A nanobody against a DUF2634 domain-containing protein from Lachnospiraceae

The surface this nanobody covered is mostly helical, with a short stretch of strand and loop at one side, and it mixes charged side chains with aliphatic and aromatic ones. It belongs to a DUF2634 domain-containing protein from Lachnospiraceae. All structures and outcomes here are a structural model's predictions, plausible but never checked by experiment.

Target sequence: MRTVIIKVDSKEAEYIERLDYERGFTKDVLQRIIESHMDDPGVVNSETFKAYQKQGVELDAQFKMAVTELEQKYIPDTLKGHKIRWNLEYKTAELKVDILCNCEIEGIK

Starting nanobody, numbered sequentially rather than by an antibody scheme: QVQLQESGGGLVQAGGSLRLSCTASGRTSSKYDMGWFRQAPGKEREFVATVAVLFGSTDYADSVKGRFTISRDNAKNTVYLQMNSLKPEDTAVYYCAAARDWFGRYEGDVDYWGQGTQVTVSS

In silico complex, binder last:
């Protein structure tokens, strides 16, 4: 499996990391509300639950937009035409792009 | 462990509709984002739609946006894909997918797959 490492701007990685953390925290809050009220299925209609859910939807949208923009900016089009998988390592600000095919790609052995 | 069971595939004429279902079971199945991928003969498996487990937010591939609707019944831990205005190019095996951390557009993010259900759209 061939892997390409792409350095990205550290501030862009930090922004995505912050969104990811806040999104995860909001998800944990929602899960705790459900777990604390297991005998009340109507808790998901409470104003408190709905407020956190709306926050989570907004964070999730911002996170996905930021990830999409990062992909578009840094991952070369020559890789996007092939079967790939990637992740962002926040601490190093590196995109690790795994090439999942045995295909010929310009500039990649 | 999460197990995924799809149903609802079949043969339909172009312009028709189908509804796919996927039920997740297992100890932590309620903590997973769920969605659908599809694979046409001779092609790579591609993202179709996803719905977030708690947020309820949805995302769609451009090729299905406006025609397909994903929804989730948290009580039944079941996700549905309502497919309207079907085209022959929608013909594929449809796979239910579950992912815990981040449900992206890449199959590499998927933690669990269903067995697949065939959808065939005739002209």
């Amino acid at each position: 499996m061939r892997t390409v490492i792409i350095k990205v701007d550290s501030k862009e990685a930090e922004y995505i990391e912050r969104l990811d953390y806040e999104r995860g925290f909001t998800k944990d809050v929602l899960q705790r509300i459900i777990e604390s009220h297991m005998d009340d299925p109507g808790v998901v209609n409470s104003e408190t639950f709905k407020a956190y859910q709306k926050q989570g939807v907004e964070l999730d949208a911002q996170f996905k937009m930021a990830v999409t923009e990062l992909e578009q900016k840094y991952i070369p089009d020559t890789l996007k035409g092939h079967k790939i998988r990637w992740n962002l390592e926040y601490k190093t600000a590196e995109l690790k792009v795994d090439i999942l095919c045995n295909c010929e790609i310009e500039g990649i052995k | 462990q999460v197990q995924l069971q799809e149903s609802g595939g079949g043969l339909v004429q172009a312009g028709g509709s189908l509804r796919l279902s996927c039920t997740a079971s297992g100890r932590t199945s309620s903590k997973y984002d769920m969605g659908w991928f599809r694979q046409a003969p001779g092609k790579e498996r591609e993202f179709v739609a996803t719905v977030a487990v708690l947020f309820g937010s949805t995302d769609y591939a451009d090729s299905v946006k406006g025609r397909f609707t994903i929804s989730r019944d948290n009580a039944k831990n079941t996700v549905y894909l309502q497919m309207n205005s079907l085209k022959p190019e929608d013909t594929a095996v449809y796979y239910c997918a579950a992912a815990r951390d981040w449900f992206g557009r890449y199959e590499g993010d998927v933690d669990y797959w269903g067995q697949g259900t065939q959808v065939t759209v005739s002209s």

At the start, the binder's L54 and F55 in CDR2 lay against the target's helices around K27 and L30, while its S57 hydrogen-bonded to target D60. In CDR3, Y106 reached the target's E71 and W86. Every mutation below was in the binder.

The first variant, G108F in CDR3, was predicted to strengthen binding. The glycine had only grazed the target's R85, whereas phenylalanine packed against both R85 and W86, probably giving their flat side chains a surface to rest on. Binder D101 also gained a salt bridge to target K27. This became the best design so far.

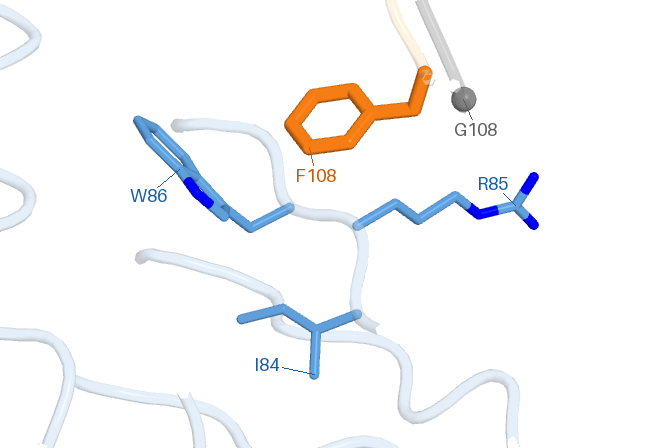
G108F beside target I84, R85 and W86, with the old side chain gray, the new one orange and target residues blue. Here and below, any dashes link polar atoms that lie close in one sampled model; some don't hold up in repeat predictions, and the text doesn't count them.

K31R+D101E+F108L was expected to hurt. In CDR1, arginine traded the lysine's salt bridge to target E35 for one to D28. E101 kept a bridge to target R23 but lost K27, and L108 left target W86 for L100. Binder Y106 stopped packing on W86 too, so poorer coverage of that tryptophan may have contributed.

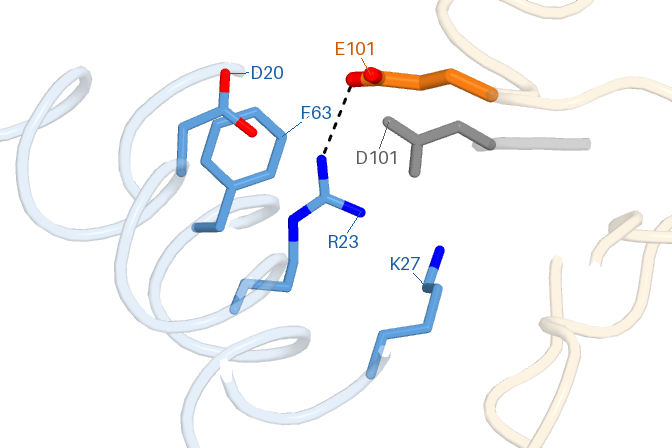
D101E with target D20, R23, K27 and F63.

L54D alone was predicted to weaken binding sharply. Leucine had packed on the target's K27 and L30, with a backbone hydrogen bond to Q53. Aspartate formed salt bridges to target R23 and K27, but the pose shifted and binder D101 lost its own bridges to them. The new charge pairs apparently could not replace a hydrophobic contact.

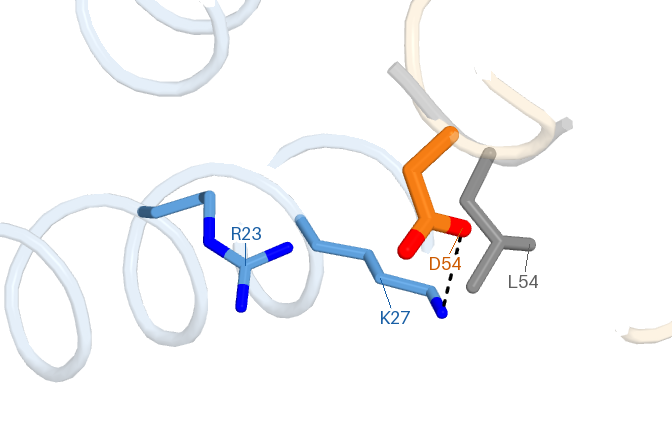
L54D with target R23 and K27, the old binder laid onto the new pose.

With L54S+F103Y+F108I, predicted binding fell steeply. The model could not place the binder reliably, so there were no new contacts to read. All three original side chains had packed on the target, F103 against its F63, V67 and W86, and the blame could not be divided.

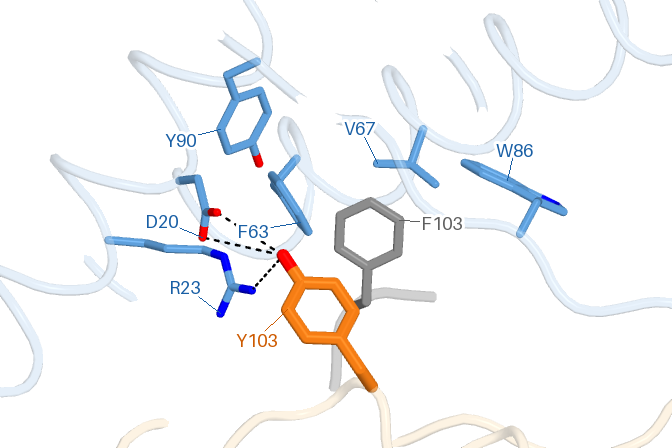
F103Y with target D20, R23, F63, V67, W86 and Y90.

L54I+F55D+S57K was also expected to hurt badly. F55 had filled a site between helices, lined by the target's R23, T26, K27, L30, G56, V57 and D60. In a shifted pose, aspartate touched only V57, I54 lost target L30, and K57 found no stable partner. A carboxylate probably suited this largely nonpolar site poorly, especially near target D60.

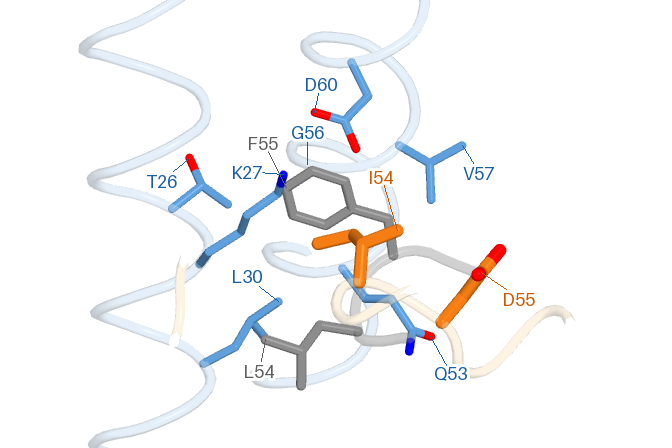
L54I and F55D with target T26, K27, L30, Q53, G56, V57 and D60.

S57V+Y106H+F108H was predicted to weaken binding. Valine could not make the serine's hydrogen bond to target D60. H106 gave up the target's E71 and W86 and merely brushed I84, while H108 moved from W86 to L100. Again, both CDR3 positions had let go of the tryptophan.

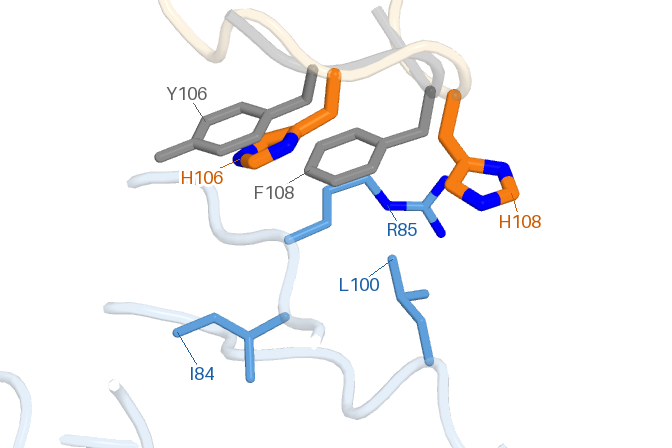
F108H and Y106H with target I84, R85 and L100, the old binder laid onto the new pose.

For F55K+F103K+F108D, the prediction was much weaker binding. No dependable pose emerged. Three packed rings had become charged side chains, which are costly to bury and probably could not cover the same surfaces.

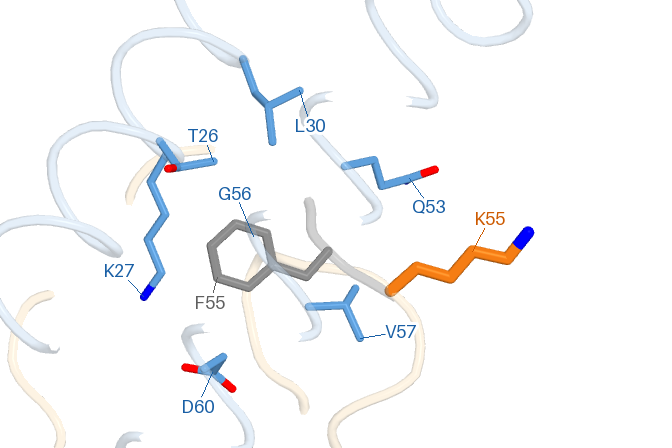
F55K with target T26, K27, L30, Q53, G56, V57 and D60.

F55Y+Y106G+F108Y was expected to do considerable harm. It too left the binder's position uncertain. Two mutations added only a hydroxyl, while glycine removed the side chain that had reached target E71 and W86, but this variant could not separate their effects.

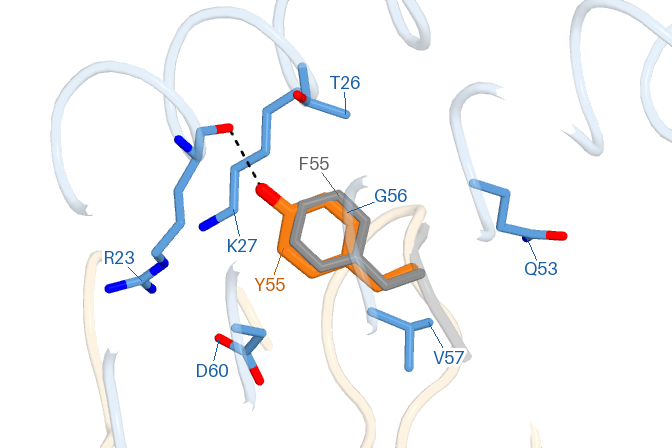
F55Y with target R23, T26, K27, Q53, G56, V57 and D60.

L54I+F55Y+D101R was predicted to weaken binding greatly. The model settled on no clear arrangement. Besides reshaping the CDR2 pair, it put a positive charge where aspartate had paired with the target's R23 and K27, so repulsion was one possible cause.

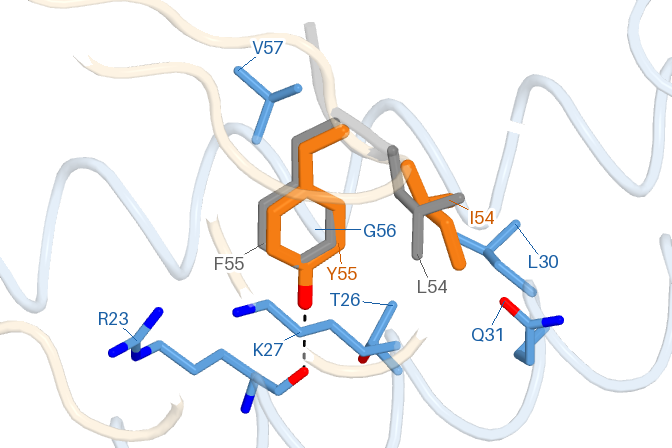
F55Y and L54I with target R23, T26, K27, L30, Q31, G56 and V57.

A large predicted loss followed L54D+W102I+Y106D. Again there was no trustworthy pose. Binder W102 had only skimmed the target's R23, F63 and K64, so the likelier culprits were the aspartates, each replacing a well-packed side chain.

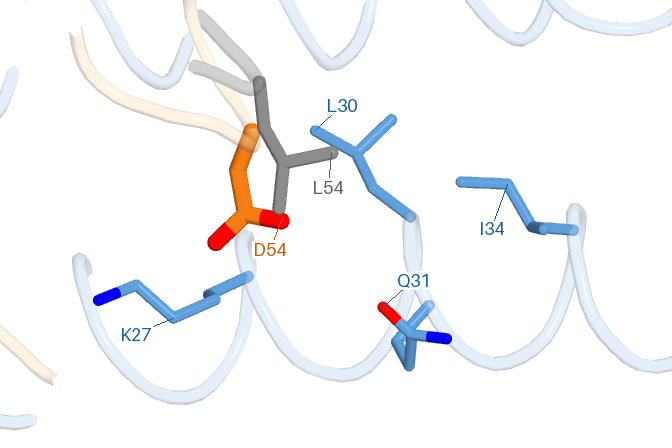
L54D with target K27, L30, Q31 and I34.

S57Y on its own was expected to hurt a great deal. Serine had touched the target's V57 and hydrogen-bonded to D60, but tyrosine lay against K64 instead. The pose shifted, and binder F103 and Y106 lost packing on target W86 and E71, respectively. The ring seemed not to fit among these neighbors without displacing the binder.

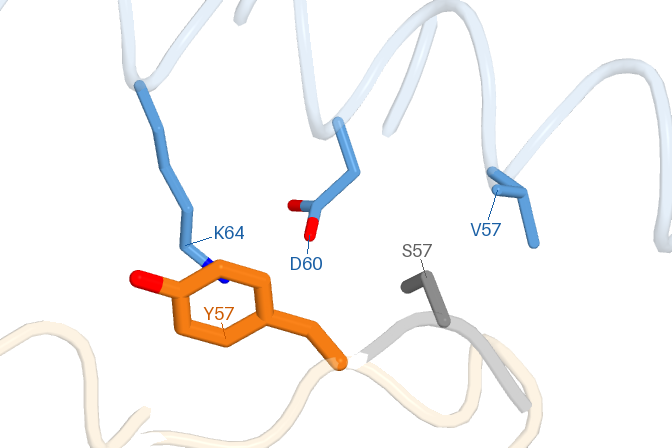
S57Y with target V57, D60 and K64.

S30E+K31L+D33N, all in CDR1, was predicted to strengthen binding. The new side chains did little directly: E30 and L31 just grazed target K27, N33 had no lasting contact, and the salt bridge to target E35 was gone. Their neighbors gained, however, with binder S29 making a backbone hydrogen bond to target K27 and binder Y32 packing and hydrogen-bonding against target R23. The loop may have settled more favorably, outweighing some lost CDR2 packing. All three mutations were carried forward in the new best design so far.

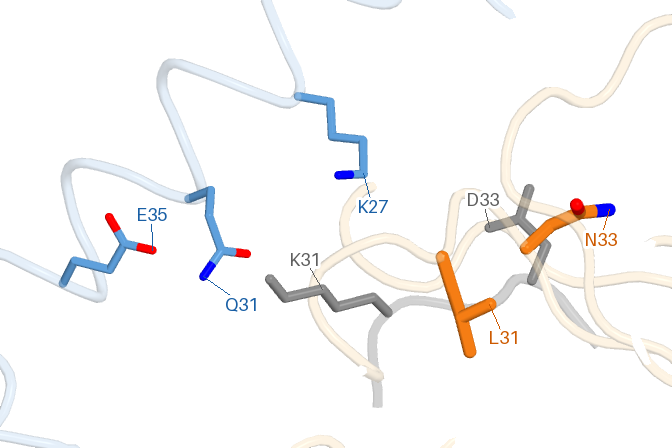
K31L and D33N with target K27, Q31 and E35.

L31I+F55Y+F108Y was expected to weaken binding markedly. I31 remained peripheral, and both tyrosines found hydrogen bonds to the target's backbone, Y55 at R23 and K27 and Y108 at W86. Yet Y108 no longer packed on W86, binder Y32 lost packing on target D60, and binder D59 lost its salt bridge to target K64. Accommodating the hydroxyls may have cost more than it returned.

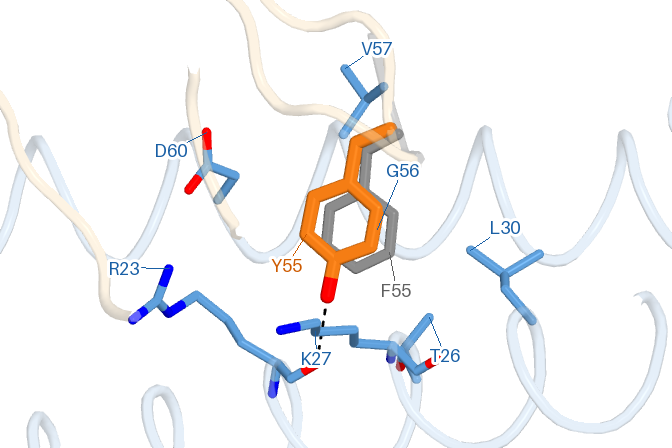
F55Y with target R23, T26, K27, L30, G56, V57 and D60.

By itself, Y106G was predicted to hurt severely. Glycine made no sustained contact, forfeiting the hydrogen bond to target E71 and the packing on E71 and W86. Binder L54 and F55 regained some packing, but evidently too little to compensate.

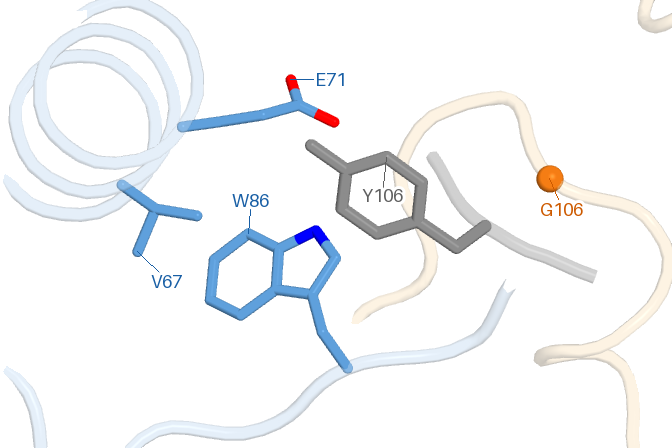
Y106G with target V67, E71 and W86.

F55I+S57Y+F103Y was expected to help. Isoleucine kept the target's T26, K27 and G56, gained V57, and released L30 and D60. This time the binder's Y57 lay across target V57, D60 and A61, while Y103 retained only target F63. A smaller residue at 55 may have made room for the tyrosine that had fared so poorly alone. This became the best design so far, with all three mutations kept.

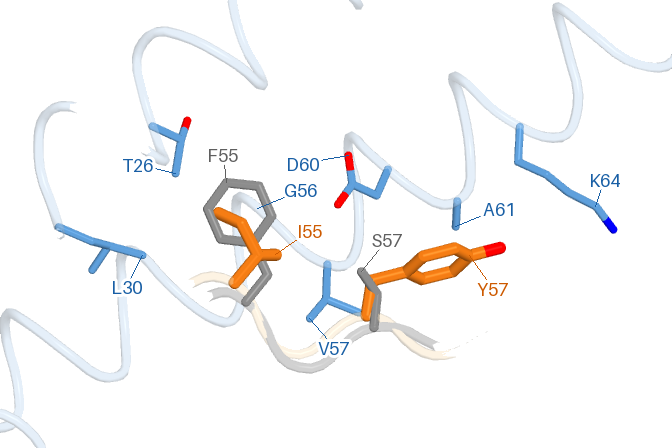
F55I and S57Y with target T26, L30, G56, V57, D60, A61 and K64.

The reversion I55F was predicted to weaken binding substantially. Phenylalanine touched more of the target, adding R23, L30 and D60, so the contacts alone did not explain the loss. Both variants pairing binder F55 with Y57 had done badly, however, suggesting that the two rings competed for space near target D60.

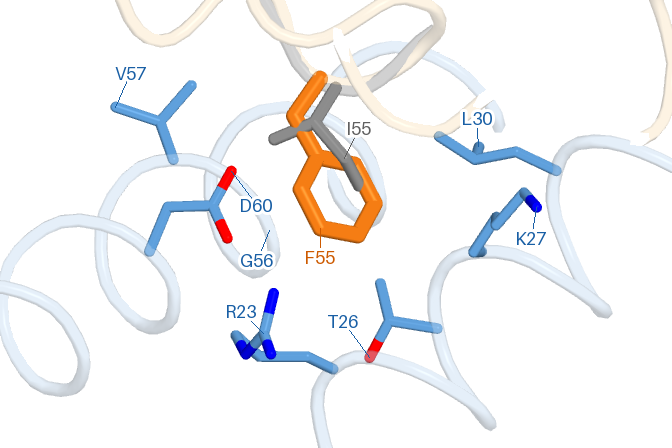
I55F with target R23, T26, K27, L30, G56, V57 and D60.

D59T+D101G+F108G was expected to cause a major loss of binding. The model found no convincing placement. The mutations removed a salt bridge to target K64, a light contact with R23, and the ring covering R85 and W86. Losing that ring probably contributed, given its earlier benefit.

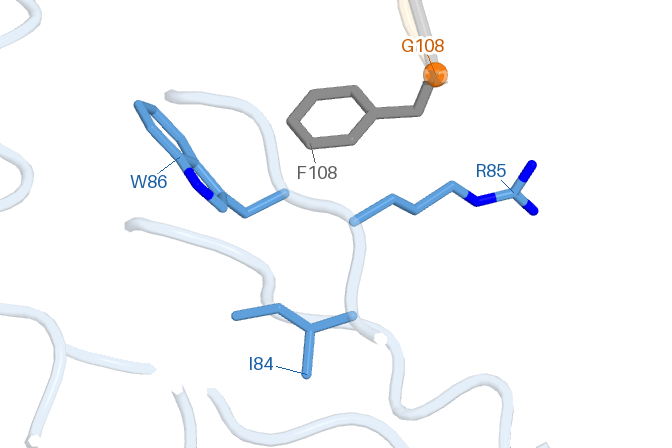
F108G with target I84, R85 and W86, the variant laid onto the earlier design's pose.

With Y106L, binding was predicted to be far weaker. No reliable pose remained. Leucine kept hydrophobic bulk but offered neither a flat ring for target W86 nor a hydroxyl for E71, suggesting that bulk alone was insufficient.

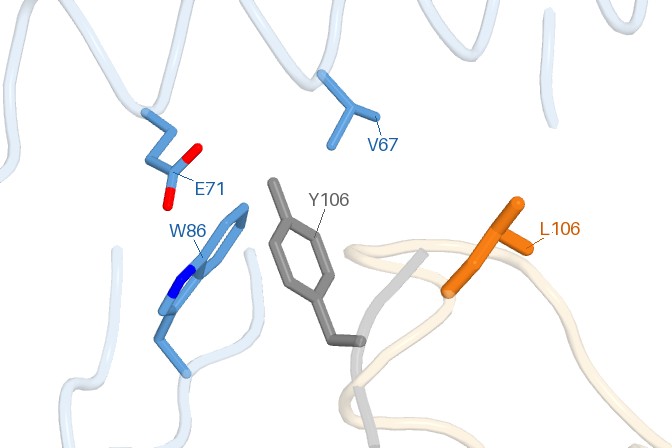
Y106L with target V67, E71 and W86, the variant laid onto the earlier design's pose.

The best design overall carried S30E+K31L+D33N+F55I+S57Y+F103Y+G108F. It was predicted to bind far more strongly than the start, with a confidently modelled interface.

Final sequence: QVQLQESGGGLVQAGGSLRLSCTASGRTSELYNMGWFRQAPGKEREFVATVAVLIGYTDYADSVKGRFTISRDNAKNTVYLQMNSLKPEDTAVYYCAAARDWYGRYEFDVDYWGQGTQVTVSS

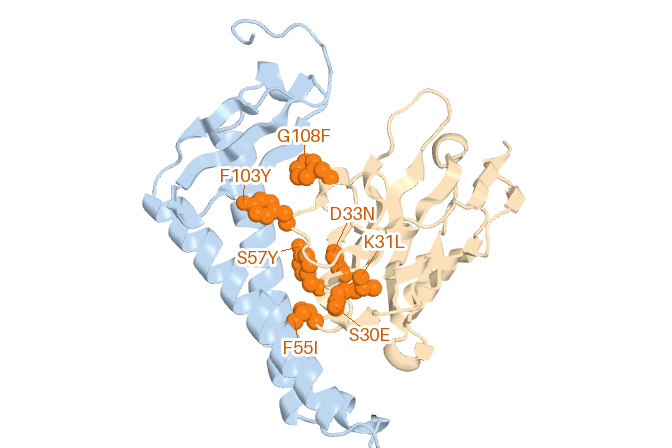
The final complex, with the target pale blue, the binder pale orange and side chains that differ from the start as orange spheres.

On this target, the predictions favored a binder that grips the helices with CDR2 and covers W86 with CDR3. In CDR3, that meant tyrosine at 106 to reach the target's E71 and W86, and phenylalanine at 108 against R85 and W86. In CDR2, it meant leucine at 54 against target K27 and L30, and a nonpolar residue at 55 matched to its neighbor at 57: phenylalanine with serine or, in the best design, isoleucine with tyrosine. Supporting contacts came from binder Y32 with target R23 and D60, binder D59 with target K64, and a ring at 103 on target F63, though none was tested alone.

The predictions argued against charges at the binder's packing positions, against replacing Y106, and against pairing F55 with Y57. Every variant with tyrosine at 55 or 108 also did poorly, although always alongside other mutations. Added salt bridges or hydrogen bonds were not favored when they came at the expense of well-fitted packing.